# Fitting a minibinder to the strands and loops of an Archangiaceae lipoprotein

A surface that mixes threonines with leucines and tyrosines poses an awkward chemical problem: a binder has to cover the greasy parts without cutting hydroxyl groups off from hydrogen-bond partners. That is the situation on this lipoprotein from Archangiaceae.

Target sequence: MKRMSIGVGVLGALMVMGCGVEQSGEELEPSSPQTQMLATGTIAFYEGNGGTQTLLGTISDDPGQAYNLTKSNPTGIPNDEARSLVLYNVRAGAEIRVYDSSSGATDDDYAIITVKAAGLNGYVVQTFQQTYEDASVRVSYIRDNGLDGKVSRIVVN

Starting binder, 67 residues: QKAEEIVKELESEDAVSYKIKPGEVNFAYYNNGIKIPKLKTKGLSDEKIKKRIKAILKFIKDVVLKQ

Folding the sequences together gives this model.
Amino acid sequence: MKRMSIGVGVLGALMVMGCGVEQSGEELEPSSPQTQMLATGTIAFYEGNGGTQTLLGTISDDPGQAYNLTKSNPTGIPNDEARSLVLYNVRAGAEIRVYDSSSGATDDDYAIITVKAAGLNGYVVQTFQQTYEDASVRVSYIRDNGLDGKVSRIVVN
Amino acid sequence: QKAEEIVKELESEDAVSYKIKPGEVNFAYYNNGIKIPKLKTKGLSDEKIKKRIKAILKFIKDVVLKQ
């Protein structure tokens, strides 16, 4: 009770609205507490291109995540296996970076996936090795020496 | 066999049904337009099988159940 002197007053009008769901341009469901208990965005990494073959692991769309896949890490995503990812309800504005370099050095291959539209549910980023943009995402692939199956670092902003 | 032990350990945290075939584990769940990934286990180490089962269970929890 004590820790909640606030937030509560906006029952349906929710802090979620102030915290991003509103900012994403999709209708918010303001009946929840500030912490969105409903769908949290999920990024699913796959062994094959096009969201095929083995599901390697999932991570949330929370900003500030960084994982070195050559070391023990909480994602369980193996080093040098990912070739695509699938977006499930990932927030608009999310930026996903995948790197060949385990330290995120930009003198080796990397790709930046920017989510432009909220509410994508099963949107497939077919490959990390192709720059393209549509209404849903923007993918920028840098260095053009090969990245599919070479991902050693994942960052979510 | 070994995959079954791993799934049973992990399933106790989530209400998930599954079937095990040689080289494959299939999870039975609601699939309201969302495909549940199959797990191929042939040639994989026990550690890798455990990681992949965890990934599928987490996917079910985070993606399928939250729909």

All structures here are predicted, and changes in binding are a computer model's assessment of them, not measurements. Each candidate mutates the working design, the best so far, and is compared with it. Mutations always refer to the binder, as do residues not marked as the target's.

## The binder's helices and the loop between them

The first candidate, P37A/K48N/R52F/F59I, changes a loop proline and three residues of helix 3. The starting design has no reliable placement on the target, so their original contacts are unknown. Predicted affinity falls. The candidate is no easier to place, which leaves no contacts to explain the drop.

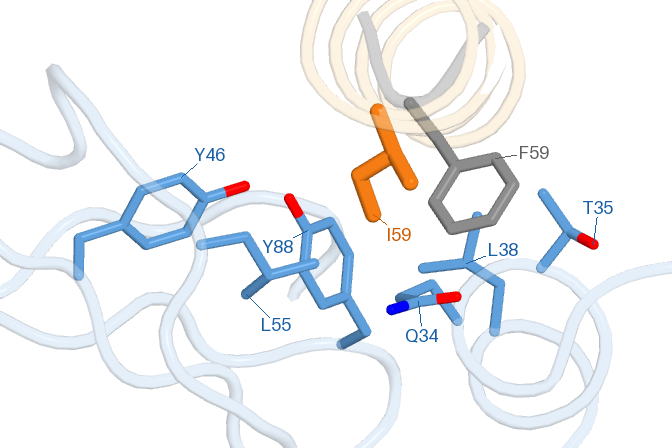
F59I near target Tyr46, Leu55 and Tyr88, with the old side chain gray, the new one orange and target residues blue. In every panel, a dashed line is a polar contact in that particular model; the discussion ignores those that don't recur across predictions.

P37G/K48R/A55I/F59W revisits three of those unplaced positions and adds Ala55, also in helix 3. It is expected to be a weaker binder. Glycine could loosen the loop and the larger side chains could crowd the helix, but with the docking still uncertain, these are guesses.

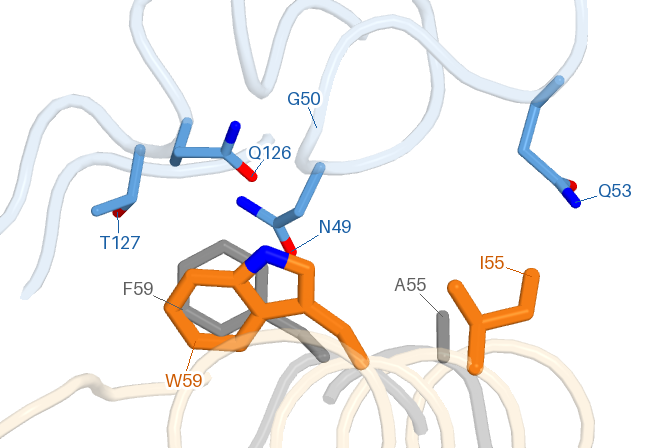
F59W and A55I, with target Asn49, Gly50, Gln53, Gln126 and Thr127.

Y18K replaces a helix 2 aromatic, again without known contacts, with lysine. This is predicted to boost binding, and it becomes the working design. A binding mode now emerges, with helix 3 against the target, yet Lys18 makes no lasting contact. The benefit is presumably indirect, perhaps through the binder's own fold.

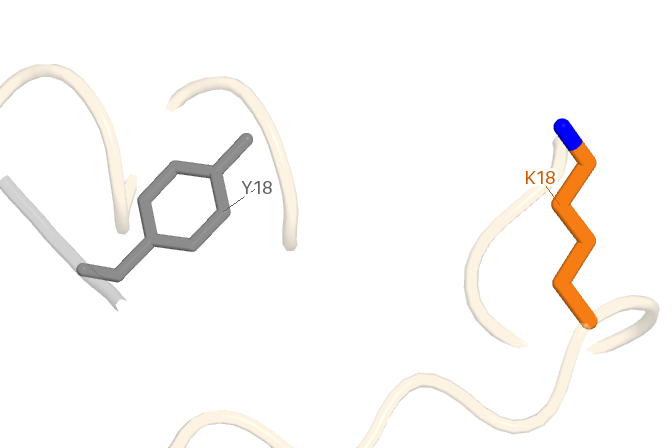
Y18K, with no target residue near enough to show.

## Helix 3 and the loop around target Leu55

N31D/A55E/F59Y/D62E reaches into that interface. Ala55 rests on target Leu55, Phe59 lies against target Leu55, Thr58 and Tyr88, and Asp62 grazes target Thr42 and Thr58. Asn31, in the loop, has no regular partner. Predicted affinity falls sharply, and the binding mode becomes uncertain. A carboxylate or an extra hydroxyl may be costly to bury beside a leucine, though no single mutation can be blamed.

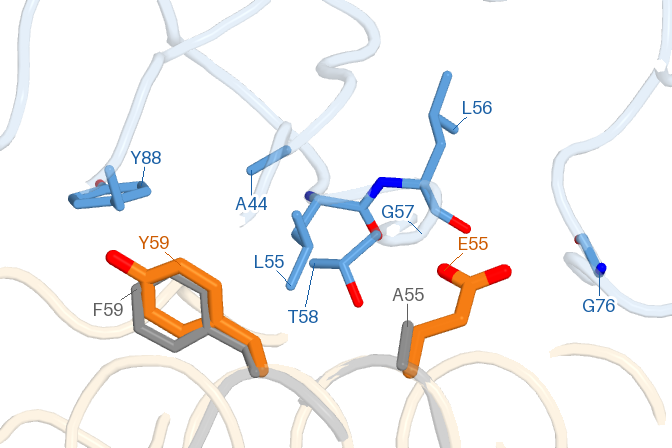
A55E and F59Y overlaid on the earlier complex, near target Ala44, Leu55, Thr58 and Tyr88.

In K38L/I56L, the loop lysine has no steady contact and the helix 3 isoleucine only brushes target Leu55. Predicted binding is essentially unchanged, so the pair is not kept. Leu38 finds no partner, Leu56 makes the same light touch, and Ala55 loses its packing on target Leu55. The extra hydrophobicity apparently buys no new interface.

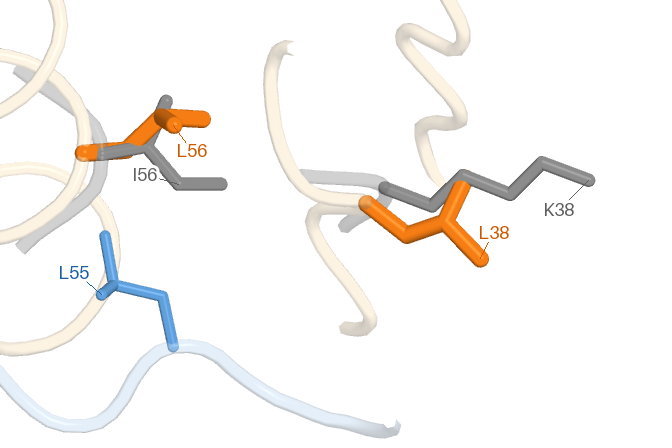
I56L and K38L, with target Leu55.

Next comes K38L alone, replacing that same noncontacting lysine. It is predicted to diminish binding, and the model can no longer place the binder with confidence. The comparison suggests that I56L offsets a cost of Leu38, although the contacts do not show how.

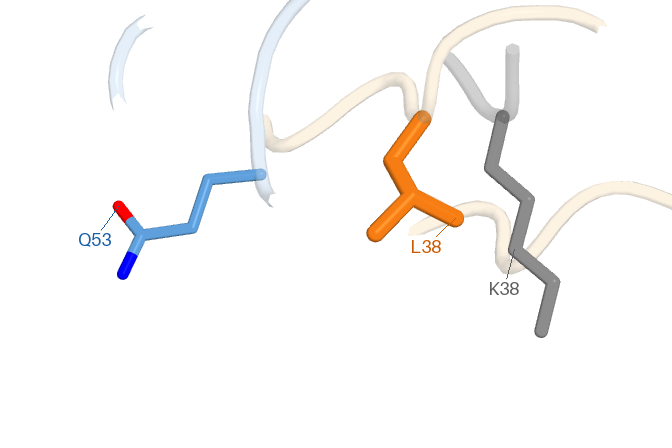
K38L overlaid on the earlier complex, near target Gln53.

R52K alters a helix 3 arginine that both hydrogen-bonds to target Thr54 and leans against it. The candidate is expected to be a weaker binder, with no dependable docking. Since the charge is retained, shape probably matters: lysine lacks arginine's broad, flat end and its multiple donors.

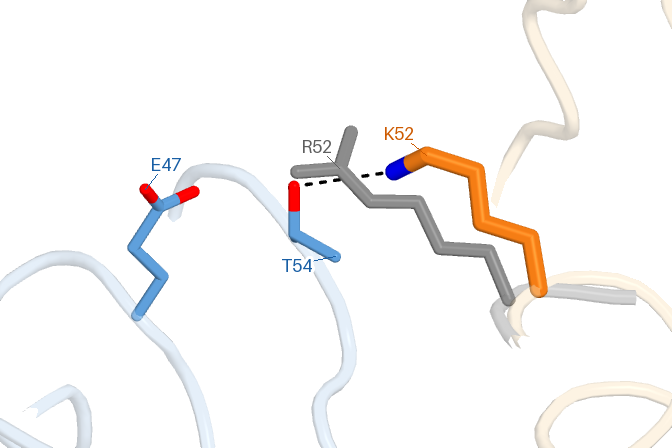
R52K beside target Glu47 and Thr54.

## The patch around target Thr42, Thr58 and Tyr88

N31S/R52L/F59Y/V63M changes the noncontacting Asn31 and three interface residues: Arg52 on target Thr54, Phe59 on target Leu55, Thr58 and Tyr88, and Val63 on target Thr42 and Tyr88. Predicted affinity falls steeply, and no clear binding mode remains. Leucine cannot make arginine's hydrogen bond, and methionine may be too long for valine's place. F59Y has now accompanied two large losses, but never alone.

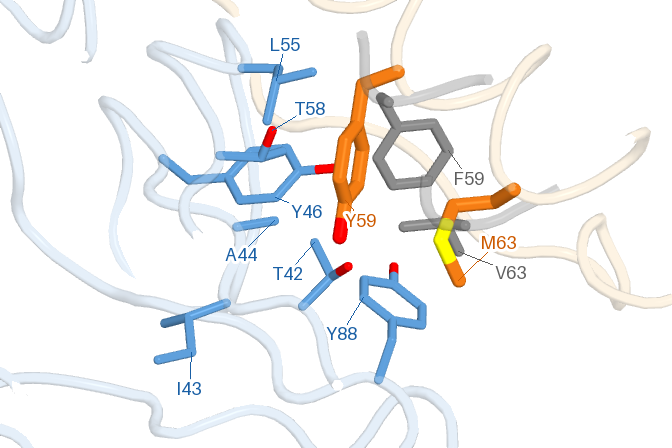
F59Y and V63M overlaid on the earlier complex, near target Thr42, Ala44, Leu55, Thr58 and Tyr88.

D62P changes the helix 3 aspartate that skims target Thr42 and Thr58. It is predicted to diminish binding greatly, leaving the placement unresolved. Proline lacks a backbone NH and tends to break helices, so the likely damage is to the segment carrying Phe59 and Val63.

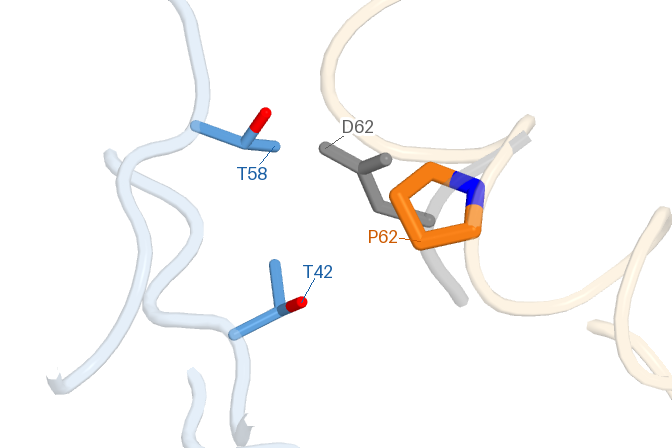
D62P overlaid on the earlier complex, beside target Thr42 and Thr58.

I34S/P37N/D62S/V63F involves both loop and helix. Ile34 lightly touches target Tyr88 and Asn121, Pro37 sits against target Tyr46 and Leu55, and Asp62 and Val63 make the contacts just described. A much weaker binder is expected, and its position is uncertain. Two nonpolar loop residues turn polar while a large ring replaces a compact valine, and either change could spoil the fit.

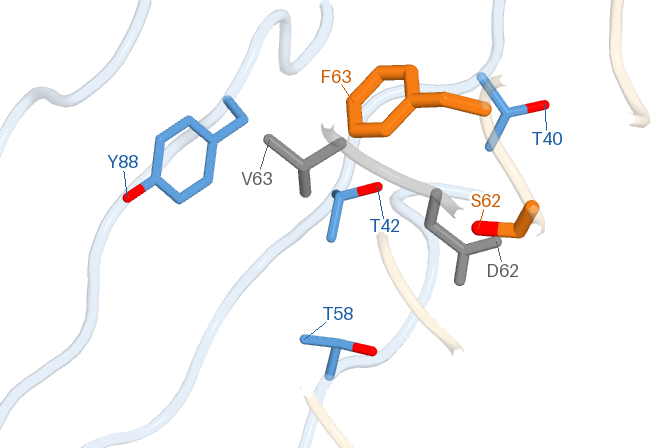
V63F and D62S overlaid on the earlier complex, near target Thr40, Thr42, Thr58 and Tyr88.

T41V swaps a hydroxyl for a methyl at a loop position with no consistent target contact. Predicted affinity holds about level, and the mutation is set aside. The binder shifts on the target, but Val41 still has no partner, so the hydroxyl seems dispensable.

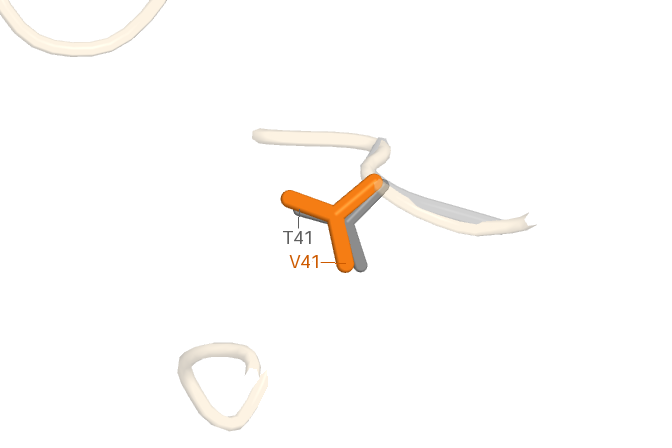
T41V, with no target residue within drawing range.

K58H/V63T changes two helix 3 residues. Lys58 hydrogen-bonds to target Thr58, including its backbone, while Val63 nestles against target Thr42 and Tyr88. Predicted affinity falls a long way, and the docking loses definition. Histidine may be too short to reach those acceptors, and threonine puts a hydroxyl where a methyl sat. Their effects cannot be separated.

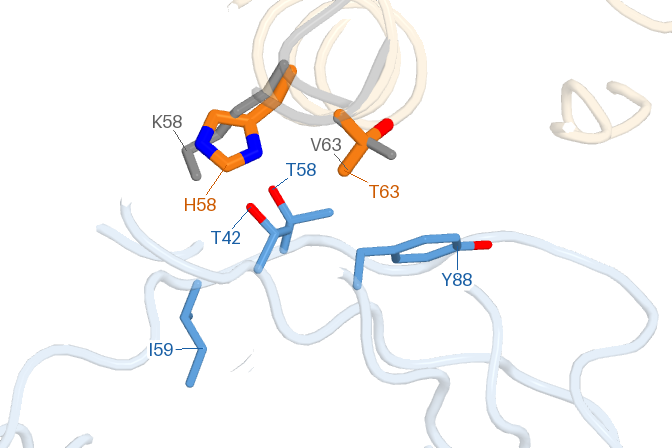
V63T and K58H overlaid on the earlier complex, near target Thr42, Thr58, Ile59 and Tyr88.

## The rim and the binder's outer positions

Y30E/K35E makes two loop residues acidic, neither of them in steady contact with the target. The pair is predicted to boost binding and joins Y18K in the working design. The glutamates also stay clear of the target, but neighboring Ile34 now packs properly against target Tyr88. The loop may have settled into a better shape.

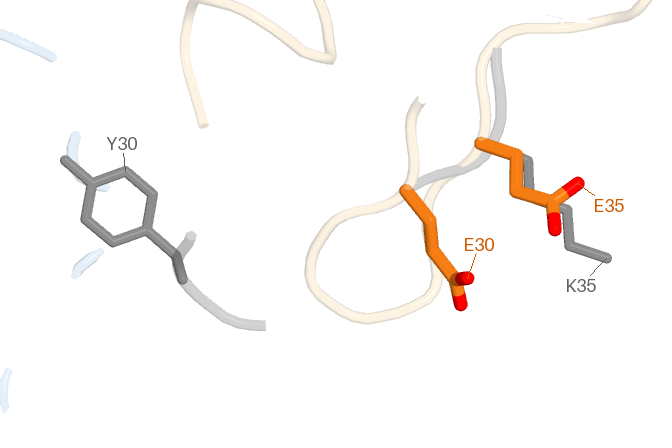
Y30E and K35E, with no target residue close enough to appear.

K40F/R52P/F59I/K66Q alters two lysines at the rim: Lys40 grazes target Gln53 and Thr54, and Lys66 grazes target Thr40. It also removes Arg52 from target Thr54 and Phe59 from target Leu55, Thr58 and Tyr88. This is expected to be a far weaker binder, and it cannot be placed reliably. A proline in helix 3 and the loss of the central ring are both plausible causes.

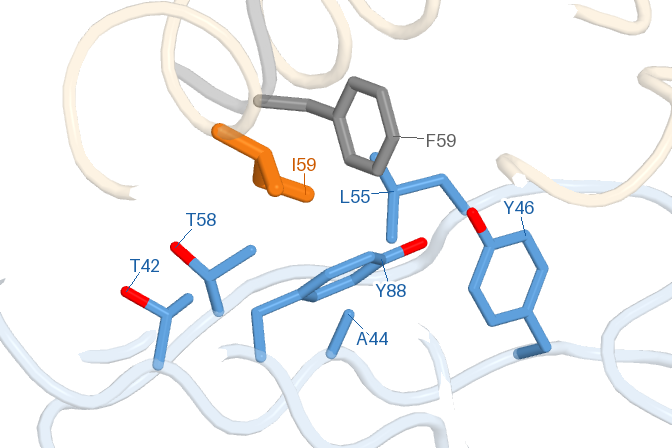
F59I among target Thr42, Ala44, Tyr46, Leu55, Thr58 and Tyr88.

I20K/P22K puts lysines at two helix 2 positions that have no persistent target contact. Predicted affinity rises markedly, and both mutations are carried forward. Neither lysine engages the target, so direct contacts do not explain the gain. Removing a proline may steady the helix, and lysine may suit the solvent better than isoleucine.

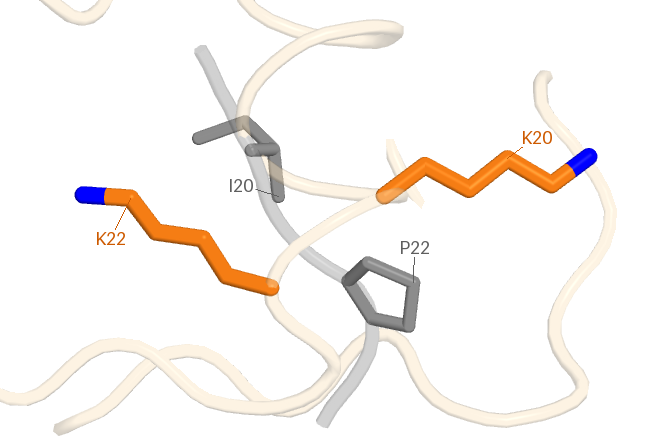
I20K and P22K, with no target residue nearby to draw.

## The contacts with target Thr54 and Tyr88

S17E/T41V/R52Y/I56L combines two noncontacting positions, in helix 2 and the loop, with Arg52, bonded to target Thr54, and Ile56, at the edge of target Leu55. The set is predicted to boost binding and enters the working design. Tyr52 gives up the hydrogen bond but lies across target Thr54 and Leu56. Glu17 and Val41 remain out of contact, and binder Leu56 still only brushes target Leu55. Elsewhere, Gln67 gains a hydrogen bond to target Asn121, while Lys40 loses one to target Gln53. Tyrosine's broad face may do what arginine's flat end did, though it cannot take sole credit.

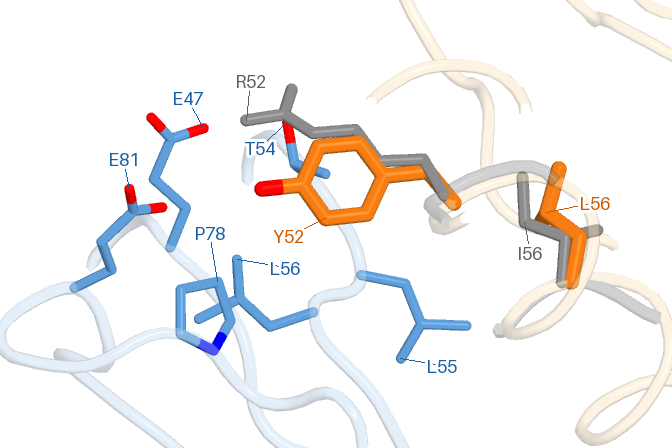
R52Y and I56L, with target Thr54, Leu55, Leu56, Pro78 and Glu81.

I34E/P37A/Y52N/D62E replaces Ile34 on target Tyr88, Pro37 on target Leu55, Tyr52 on target Thr54 and Leu56, and the lightly touching Asp62. Predicted affinity falls heavily, with no trustworthy complex to inspect. Three packing residues become smaller or charged at once, which probably removes too much nonpolar contact.

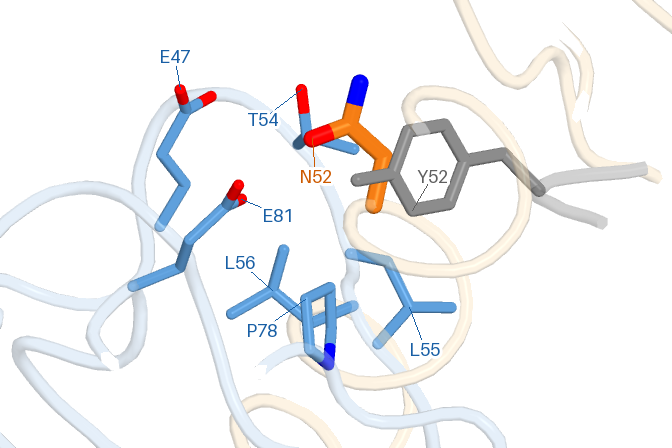
Y52N overlaid on the earlier complex, near target Thr54, Leu55, Leu56 and Pro78.

I34M/D62A again changes the isoleucine on target Tyr88 and the aspartate beside target Thr42 and Thr58. It is predicted to diminish binding severely, and the binding mode is again unclear. Flexible methionine may not reproduce isoleucine's branched fit, or Asp62 may matter more than its slight contacts suggest.

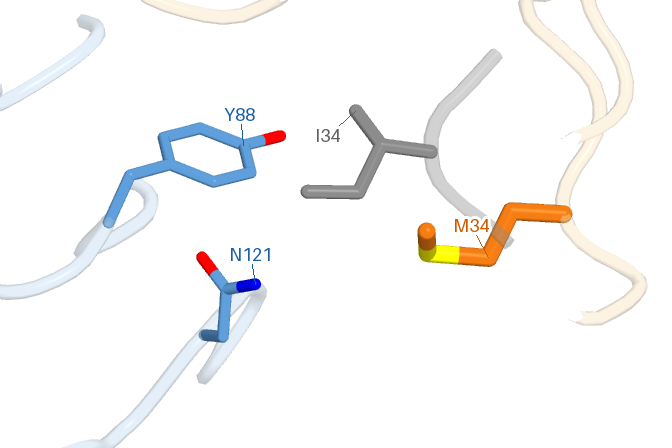
I34M overlaid on the earlier complex, near target Tyr88 and Asn121.

## What this target wants from a binder

The best design overall carries S17E/Y18K/I20K/P22K/Y30E/K35E/T41V/R52Y/I56L. It is expected to be a much stronger binder than the start, and its interface is modelled with confidence.

Final sequence: QKAEEIVKELESEDAVEKKKKKGEVNFAYENNGIEIPKLKVKGLSDEKIKKYIKALLKFIKDVVLKQ

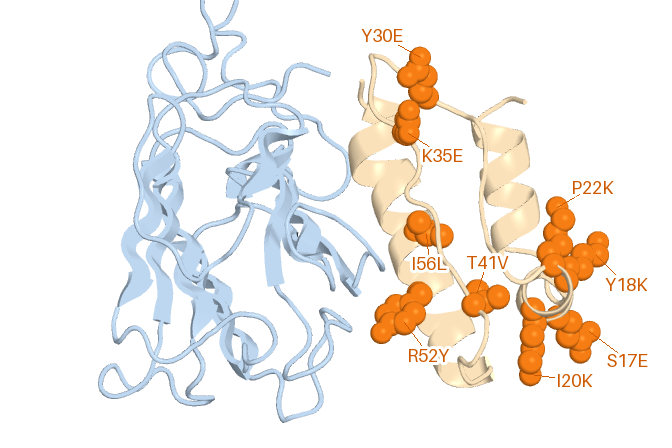
The final complex, with the target pale blue, the binder pale orange and side chains that differ from the start as orange spheres.

The predictions favor an intact helix 3 presenting a nonpolar face. Phe59 covers target Ala44, Leu55, Thr58 and Tyr88, and compact Val63 fits against target Thr42 and Tyr88. From the loop, branched Ile34 meets target Tyr88 and Pro37 meets target Leu55. Position 52 seems to suit a broad side chain such as tyrosine or arginine over target Thr54. Long polar side chains supply the hydrogen bonds, from Lys58 to target Thr58 and from Gln67 to target Asn121.

Away from the interface, the predictions favor charged residues at several helix 2 and loop positions. They disfavor proline in helix 3, lysine at 52, leucine at 38 on its own, and combinations that resize the packing residues or make them polar. Asp62 is also worth keeping, since every candidate that replaces it has far lower predicted affinity. Most of this evidence comes from grouped mutations, so it speaks more firmly about the pattern than about any one residue.